# Designing a nanobody against aspartate 1-decarboxylase

Let's begin with a histidine. It sits on a strand of our target, aspartate 1-decarboxylase from *Gynuella sunshinyii*, and our starting nanobody reaches it with both CDR1 and CDR3.

Here is the target: MLKAKLHQARVTHSMTDQEGACAIDGNLLDMAGLREYEQVHIYNLESGKRFITYVVRGEEGSNIISVNSADAHKTRVGDRIVICAYGYLKDKDLDGFKPRMLYLNTDNTVSHTSNSIPVKSS

And here is the starting nanobody: QVQLVQSGGGLVQAGGSLRLSCAASVRLSGLSKMGWYRQAPGKQRELVADIYDNGRTVYADSGKGRFTISRDNAKNTVYLQMNRLKPEDTAVYYCHALPSNPYYKGAWGQGTQVTVSS

This is the structural model for those sequences.
């Protein structure tokens, strides 16, 4: 089940020499309900590539999104990405379950949040 | 710690131009990005423009086509050229820097007032 999404996050750092796979502003993690060391799937909107890593807690209020270590070769600073976290739920826990989705501004501040993705016809 | 010293700003007539400067205490190669933000009275601080260490620029819609961010690595300085200024551009403008190390704290400049009269 999708449990959290950061939509159109902007990569602030791309660092092969830094430990900590994907460092994210701690306020964003808290708003999304993500814990440090949780697995995330990252989709690069600029390249169409995806990769799997884990999150580490960055400084609160910093607005950082840093792709570190081996995954740094899969992004460039300034790229737009989608960060998704998934969880395993038992069938009894599916009722009332809603993902936490953050929609980010160009500076990684939160524009709005949602618990559903609207399906719209053009 | 990165220290940022801003200069420029002031009072200008609508349609006029200003250039803001922000000098960093470190080489710009030690920063992942520098940028400009503004805060009008009663409003939240908002992005104006960013320049990343790879030269990529990002502009907010409010100044797009009128504002240009640039840098001078030899002077450790980032500039915001603001053209065709409007009264709604009146705000305190802040320089911001993120260090290349993502675990180091970012820094804010002291702010400079820009006032655009009609």
């Amino acid at each position: 089940m999708l449990k959290a999404k950061l939509h159109q996050a902007r990569v602030t750092h791309s660092m092969t020499d830094q430990e900590g796979a994907c460092a994210i502003d701690g306020n964003l993690l808290d708003m999304a309900g993500l814990r440090e060391y949780e697995q995330v799937h990252i989709y690069n909107l600029e390249s169409g590539k995806r990769f799997i890593t884990y999150v580490v807690r960055g400084e609160e209020g910093s607005n950082i999104i840093s792709v570190n270590s081996a995954d740094a070769h899969k992004t460039r600073v300034g790229d737009r990405i989608v960060i998704c976290a998934y969880g395993y739920l038992k069938d009894k826990d599916l009722d009332g379950f809603k993902p936490r989705m953050l929609y980010l501004n160009t500076d990684n501040t939160v524009s709005h949040t949602s618990n559903s993705i609207p399906v719209k016809s053009s | 710690q990165v220290q940022l010293v801003q200069s420029g700003g002031g009072l200008v007539q609508a349609g006029g131009s200003l250039r803001l400067s922000c000098a960093a205490s470190v080489r710009l190669s030690g920063l992942s990005k520098m940028g400009w933000y503004r805060q009008a009275p009663g409003k939240q601080r908002e992005l104006v423009a960013d320049i990343y260490d790879n030269g990529r620029t990002v502009y907010a819609d409010s100044g797009k086509g009128r504002f240009t961010i640039s840098r001078d690595n030899a002077k450790n300085t980032v500039y915001l050229q603001m053209n065709r200024l409007k009264p709604e551009d009146t705000a305190v403008y802040y320089c911001h820097a993120l260090p290349s190390n993502p675990y180091y704290k970012g820094a804010w400049g002291q702010g400079t007032q820009v006032t655009v009269s009609s």

Every structure and outcome you will meet is a model's prediction, untested by experiment. Numbering runs sequentially along each chain, with no antibody scheme.

Our histidine is target H13, next to T12. The binder's CDR2 lies against target R10, V77, G78 and D79, while its framework meets the loop carrying T106 and D107. Each candidate is a mutation of the binder, compared with the best design so far, which I'll call the parent.

## S32T

The S32T variant is one to drop: it is predicted to bind far worse. In the parent, this CDR1 serine hydrogen-bonds to the backbone of target T12 and rests against H13. Threonine keeps the hydroxyl and adds only a methyl, yet the model finds no convincing placement for the binder. The contacts don't tell us why.

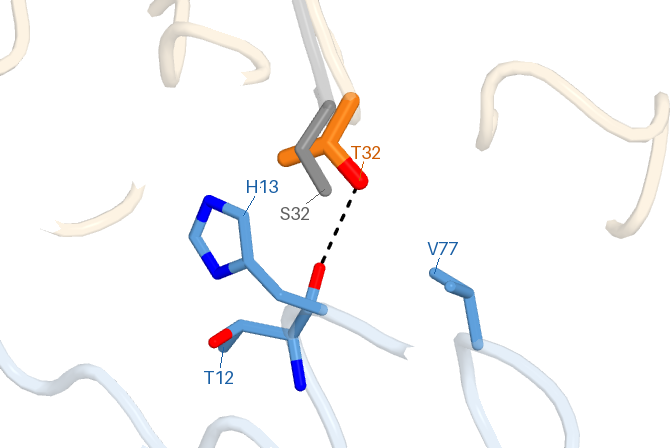
S32T beside target T12, H13 and V77, with the old side chain in gray, the new one in orange and target residues in blue. These views use one predicted model apiece and draw its polar contacts as dashes; the text follows the consensus of the predictions, so the two can differ.

## D53E

Now we enter D53E, and predicted affinity improves. This CDR2 residue only grazes target V77, as aspartate or as glutamate. We keep the charge, add a methylene and see no new interaction, so the gain is unexplained. D53E becomes part of the parent.

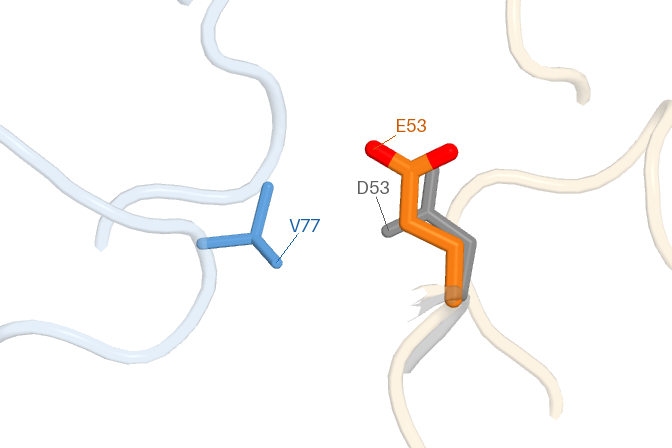
D53E near target V77.

## S32P

S32P is likely to be very detrimental to binding, relative to the parent. Proline has neither a hydroxyl nor a backbone NH, and it constrains the loop. Either change could disturb serine's fit against target T12 and H13, but with no reliable complex to inspect, that is an inference. Serine stays.

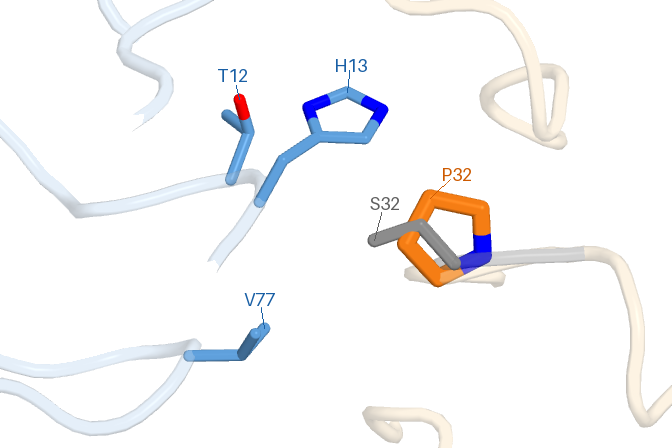
S32P with target T12, H13 and V77.

## S32Q

The model suggests that S32Q greatly loosens binding. Glutamine can form hydrogen bonds, but its polar group sits farther from the main chain, perhaps too far out to reach the backbone of target T12 as serine does. The binder's placement becomes uncertain, and we keep the parent.

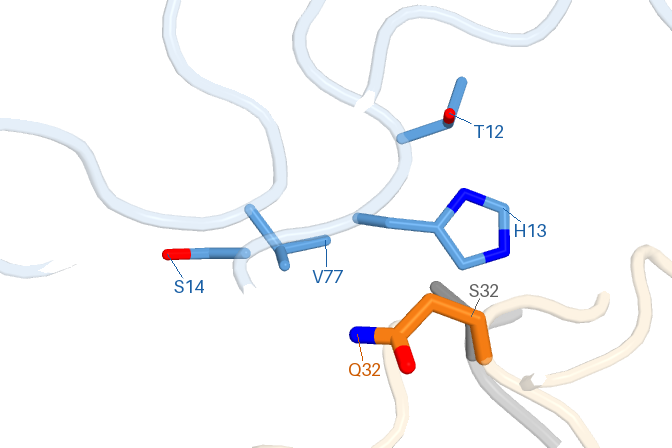
S32Q with target T12, H13, S14 and V77.

## L98F

With L98F installed, we expect an inferior binder. The parent's CDR3 leucine lies against target T12 and H13. Phenylalanine keeps both and reaches I64, while binder S32 picks up a hydrogen bond to H13. Notice that added contacts need not mean a better design. Perhaps the rigid ring fits less comfortably; we stay with leucine.

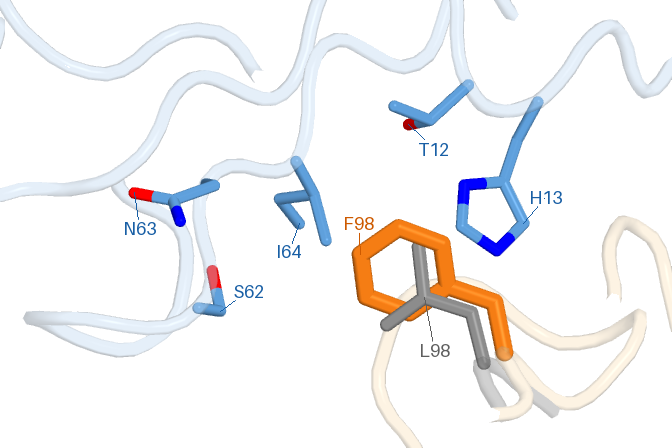
L98F among target T12, H13, S62, N63 and I64.

## Y52R

The Y52R variant is predicted to bind far worse, so we set it aside. The CDR2 tyrosine lies over target V77 and G78, and with arginine there is no dependable docked structure. Plausibly this surface needs a flat ring, and a positive charge may be unwelcome so near target R10.

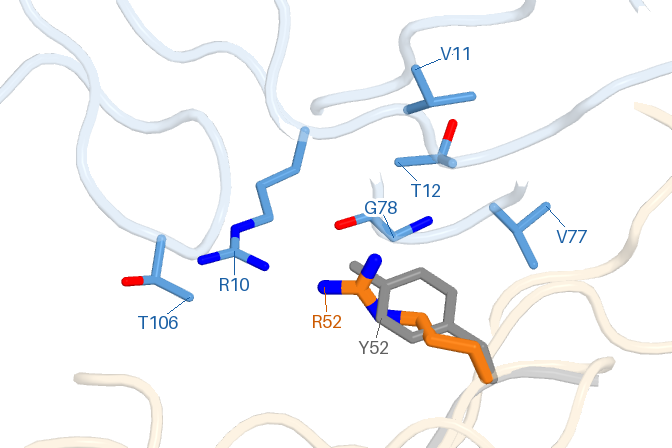
Y52R, laid onto the parent's pose, with target R10, V11, T12, V77, G78 and T106.

## V58A

Next comes V58A, and predicted affinity is about maintained. Valine, in CDR2, sits against target R10 and T106, whereas alanine scarcely reaches either. Since trimming it costs so little, I infer that valine contributes little here. The parent is unchanged.

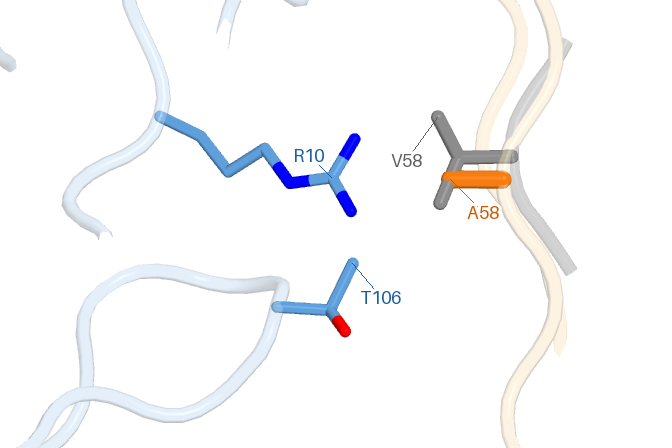
V58A facing target R10 and T106.

## S32G

Relative to the parent, S32G is likely to harm binding badly. Glycine removes the side chain that meets target T12 and H13, and makes the loop more flexible. Either may matter, although the model cannot settle on a complex that would show us. We retain serine.

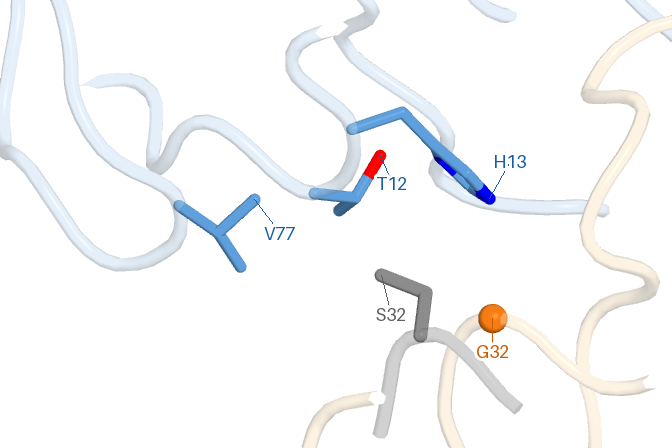
S32G next to target T12, H13 and V77.

## N54F

The modeled outcome for N54F is much looser binding. This CDR2 asparagine lies against target V77 and hydrogen-bonds to its backbone. Phenylalanine offers a bulky ring with no polar group, and the binder no longer docks convincingly. The ring may be a poor fit beside exposed backbone, so asparagine remains.

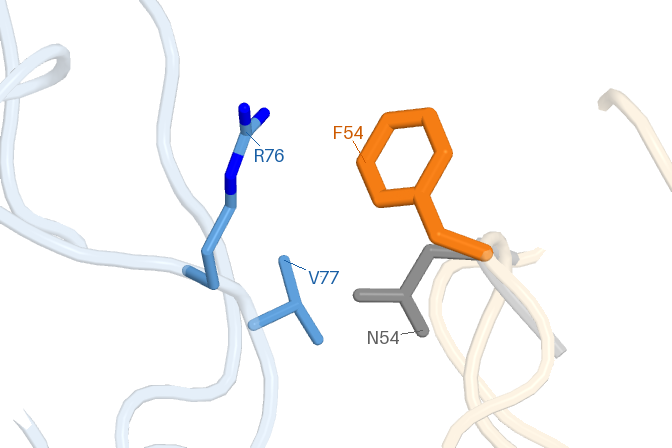
N54F beside target R76 and V77.

## N101G

With N101G in place, the binder is expected to be weaker. This CDR3 position only brushes target H13, before and after, so direct contacts don't account for the loss. Glycine might loosen the loop that presents binder P99 and P102 to that histidine. We don't carry it forward.

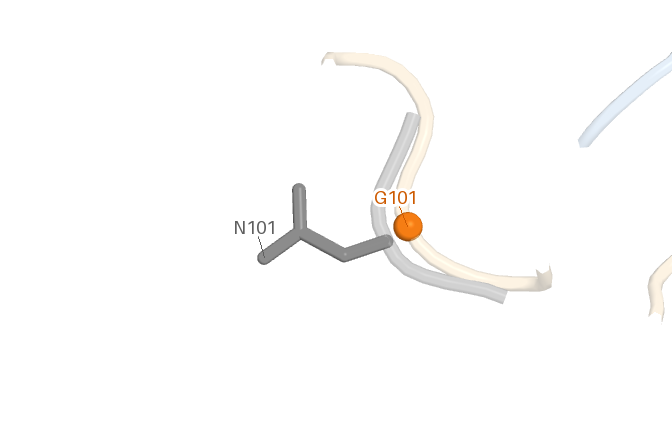
N101G, with no target residue close enough to be drawn.

## V58W

The V58W variant is a keeper, predicted to bind the target better. Valine touches target R10 and T106; tryptophan rests its broad ring on T106 and leaves R10.

Now look around it. Binder D50 gains a salt bridge with R10, and framework Y37 gains a hydrogen bond to target D107. There are costs: binder K33 comes near the like charge of R10, and binder N54 loses its hydrogen bond to target V77. My reading is that the ring settles the interface into a better overall arrangement. The parent now carries D53E+V58W.

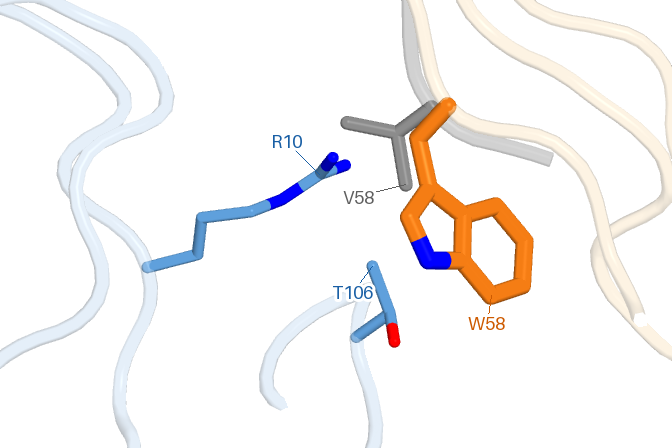
V58W with target R10 and T106.

## S32T revisited

We enter S32T on this parent, and predicted affinity is essentially maintained. Threonine, like serine, bonds to the backbone of target T12 and leans on H13. Binder N54 regains its bond to target V77, while binder Y103 slips off target A23.

Remember how badly this mutation fares in the starting design. The position evidently has room for a methyl, and a better-anchored parent may be more forgiving. With nothing gained, serine stays.

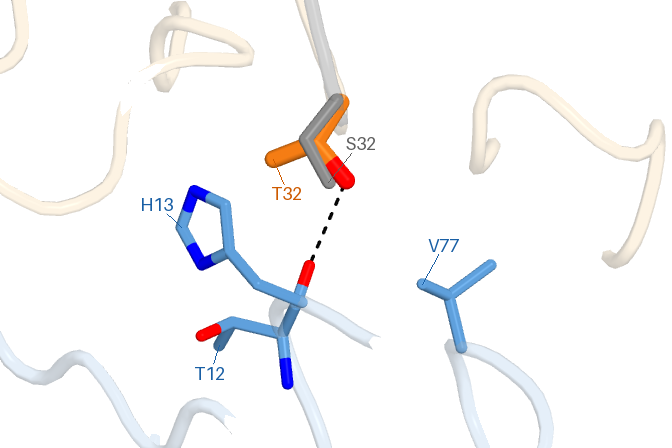
S32T in the D53E+V58W background, with target T12, H13 and V77.

## Y52F

Y52F is likely to benefit binding, compared with the parent. By now the tyrosine covers target R10, T12, V77 and G78, and hydrogen-bonds to the backbone of V11. Phenylalanine gives up that bond and keeps all the packing.

Why might that help? A hydroxyl must shed water to enter an interface, and its bond may not repay the cost. Taken with Y52R, this points to the ring as the useful part. Y52F joins the parent.

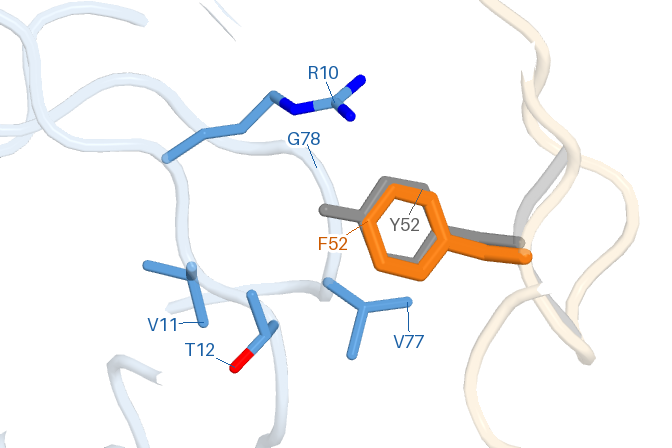
Y52F against target R10, V11, T12, V77 and G78.

## S32T once more

The modeled complex suggests that S32T leaves binding to the target about where the parent has it. Both side chains make the same hydrogen bond to the T12 backbone and the same contact with H13. A small hydroxyl-bearing residue seems to suffice in this background, and we keep serine.

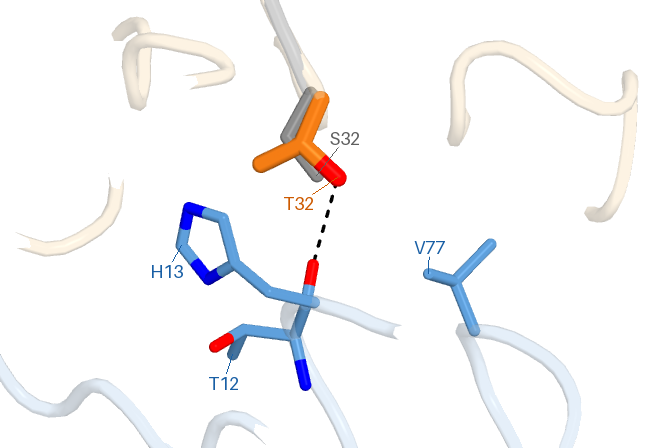
S32T in the Y52F+D53E+V58W background, with target T12, H13 and V77.

## L98Q

Install L98Q, and we expect a poorer binder. In this parent, leucine rests on target T12; glutamine leaves it for H13, bringing a polar amide that makes no hydrogen bond to the target. Since phenylalanine also falls short, the spot seems to prefer a nonpolar side chain of leucine's size and shape. Leucine stays.

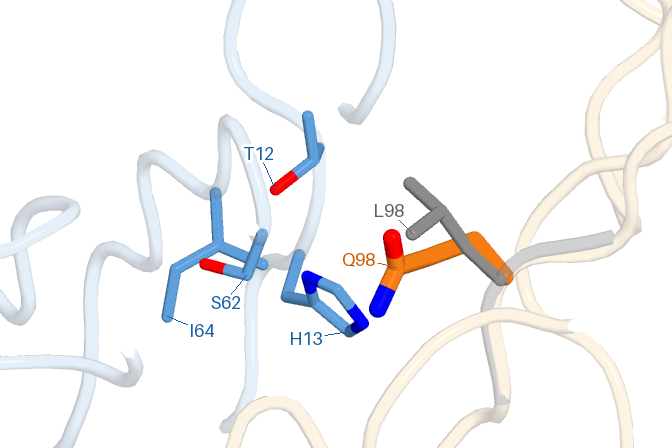
L98Q near target T12, H13, S62 and I64.

## P102L

The P102L variant brings no real gain or loss in predicted binding. The CDR3 proline touches target H13 and S66, and leucine extends that to M15 and I64. Binder L98 also picks up H13, but binder Y103 loses target A23. The extra packing may be offset by that loss, or by giving up proline's rigidity. The parent stands.

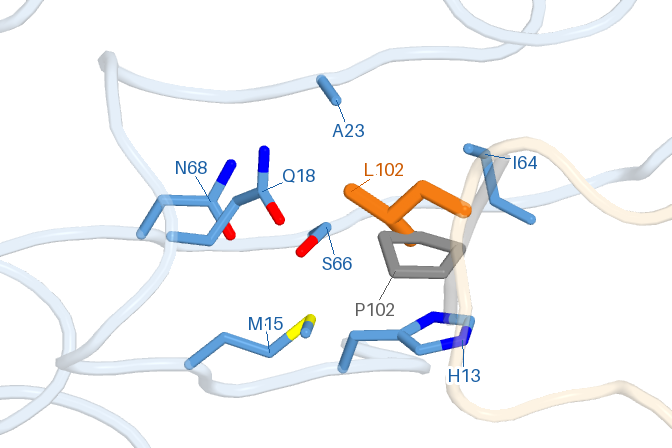
P102L among target H13, M15, Q18, A23, I64, S66 and N68.

## W58H

We turn to W58H, and predicted affinity worsens. Histidine keeps tryptophan's contact with target T106, adds a hydrogen bond to it and touches R10, while binder L98 gains target H13. However, binder Y37 loses its hydrogen bond to target D107. A smaller ring may support this edge of the interface less well, so tryptophan remains.

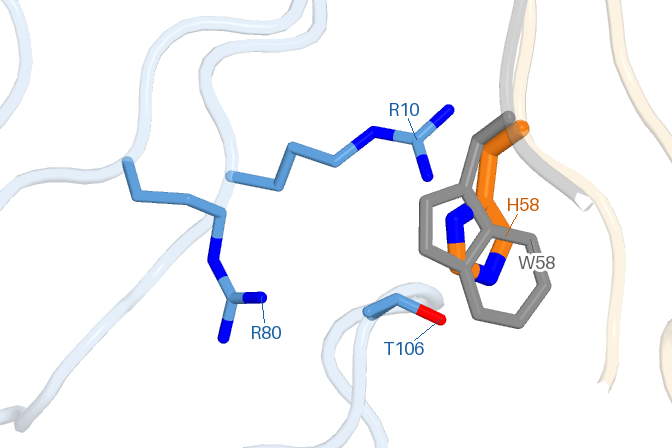
W58H with target R10, R80 and T106.

## W58T

Against the parent, W58T is likely to be detrimental to binding. Threonine still touches target T106 and forms a hydrogen bond to R10, and binder L98 again reaches target H13. Once again, the bond from binder Y37 to target D107 disappears. A new polar contact apparently cannot replace the large ring, and we keep the parent.

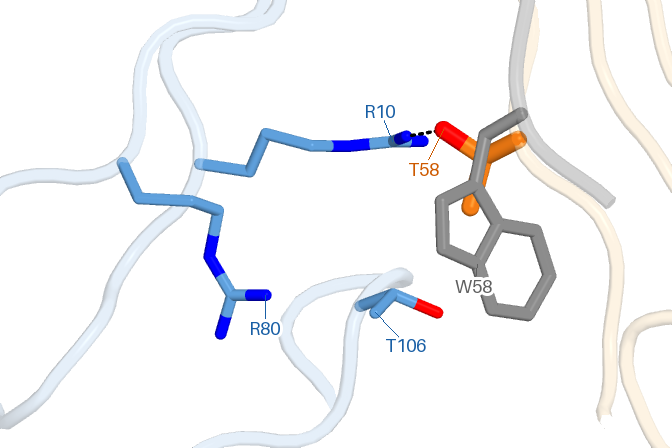
W58T facing target R10, R80 and T106.

## W58L

The modeled complex suggests that W58L loosens binding greatly. Leucine leaves target T106 and lies against R10 instead. Binder Y37 loses its bond to D107, and binder D50 loses its salt bridge with R10; easing the repulsion between binder K33 and R10 doesn't compensate. Being hydrophobic is apparently not enough here, and tryptophan stays.

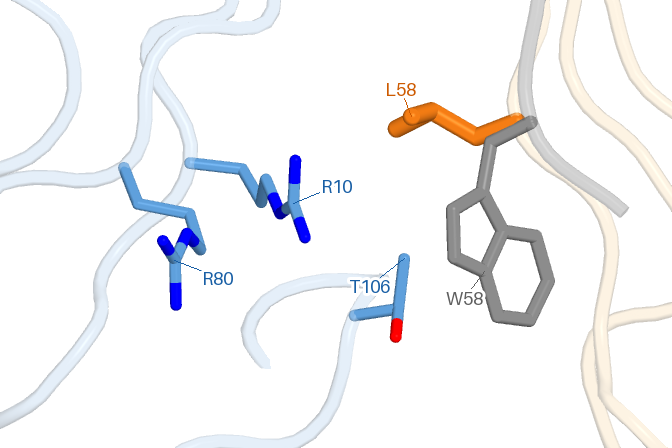
W58L beside target R10, R80 and T106.

## Y52F+D53E+V58W, and what this target wants

Our best design carries Y52F+D53E+V58W. It is predicted to bind far better than the starting nanobody, and its interface is modeled with confidence.

Here is its sequence: QVQLVQSGGGLVQAGGSLRLSCAASVRLSGLSKMGWYRQAPGKQRELVADIFENGRTWYADSGKGRFTISRDNAKNTVYLQMNRLKPEDTAVYYCHALPSNPYYKGAWGQGTQVTVSS

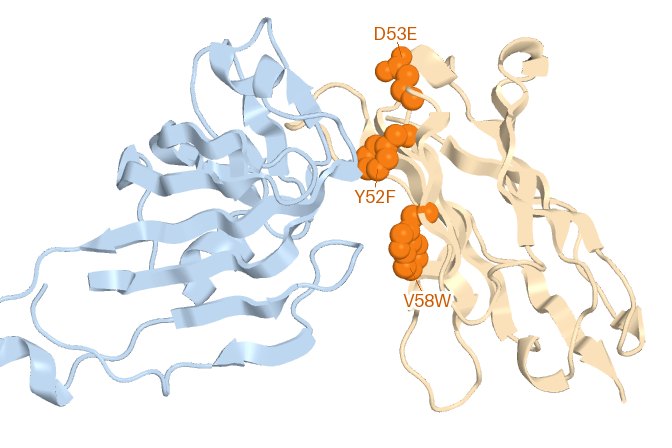
The whole final complex, with the target in pale blue, the binder in pale orange and the side chains that differ from the start as orange spheres.

So what should you take home? In CDR2, the predictions favor two aromatic residues: phenylalanine at 52, over target R10, T12, V77 and G78, and tryptophan at 58, on target T106. The tryptophan comes with polar links from binder D50 to target R10 and from binder Y37 to target D107. Glutamate is preferred to aspartate at 53, for reasons the contacts don't reveal.

Around target T12 and our histidine, H13, they favor serine at binder position 32, with threonine tolerated in the improved designs, and leucine at 98. Position 102 accepts proline or leucine. The model also has binder P99 making a backbone hydrogen bond to H13, binder R56 pairing with target E46 and D79, and binder K105 pairing with target E59, though no candidate tests those positions.

The predictions argue against proline, glutamine or glycine at 32, arginine at 52, phenylalanine at 54, phenylalanine or glutamine at 98, glycine at 101, and shrinking the tryptophan at 58. Above all, they favor side chains whose shape suits the whole interface, even when another choice offers an extra hydrogen bond.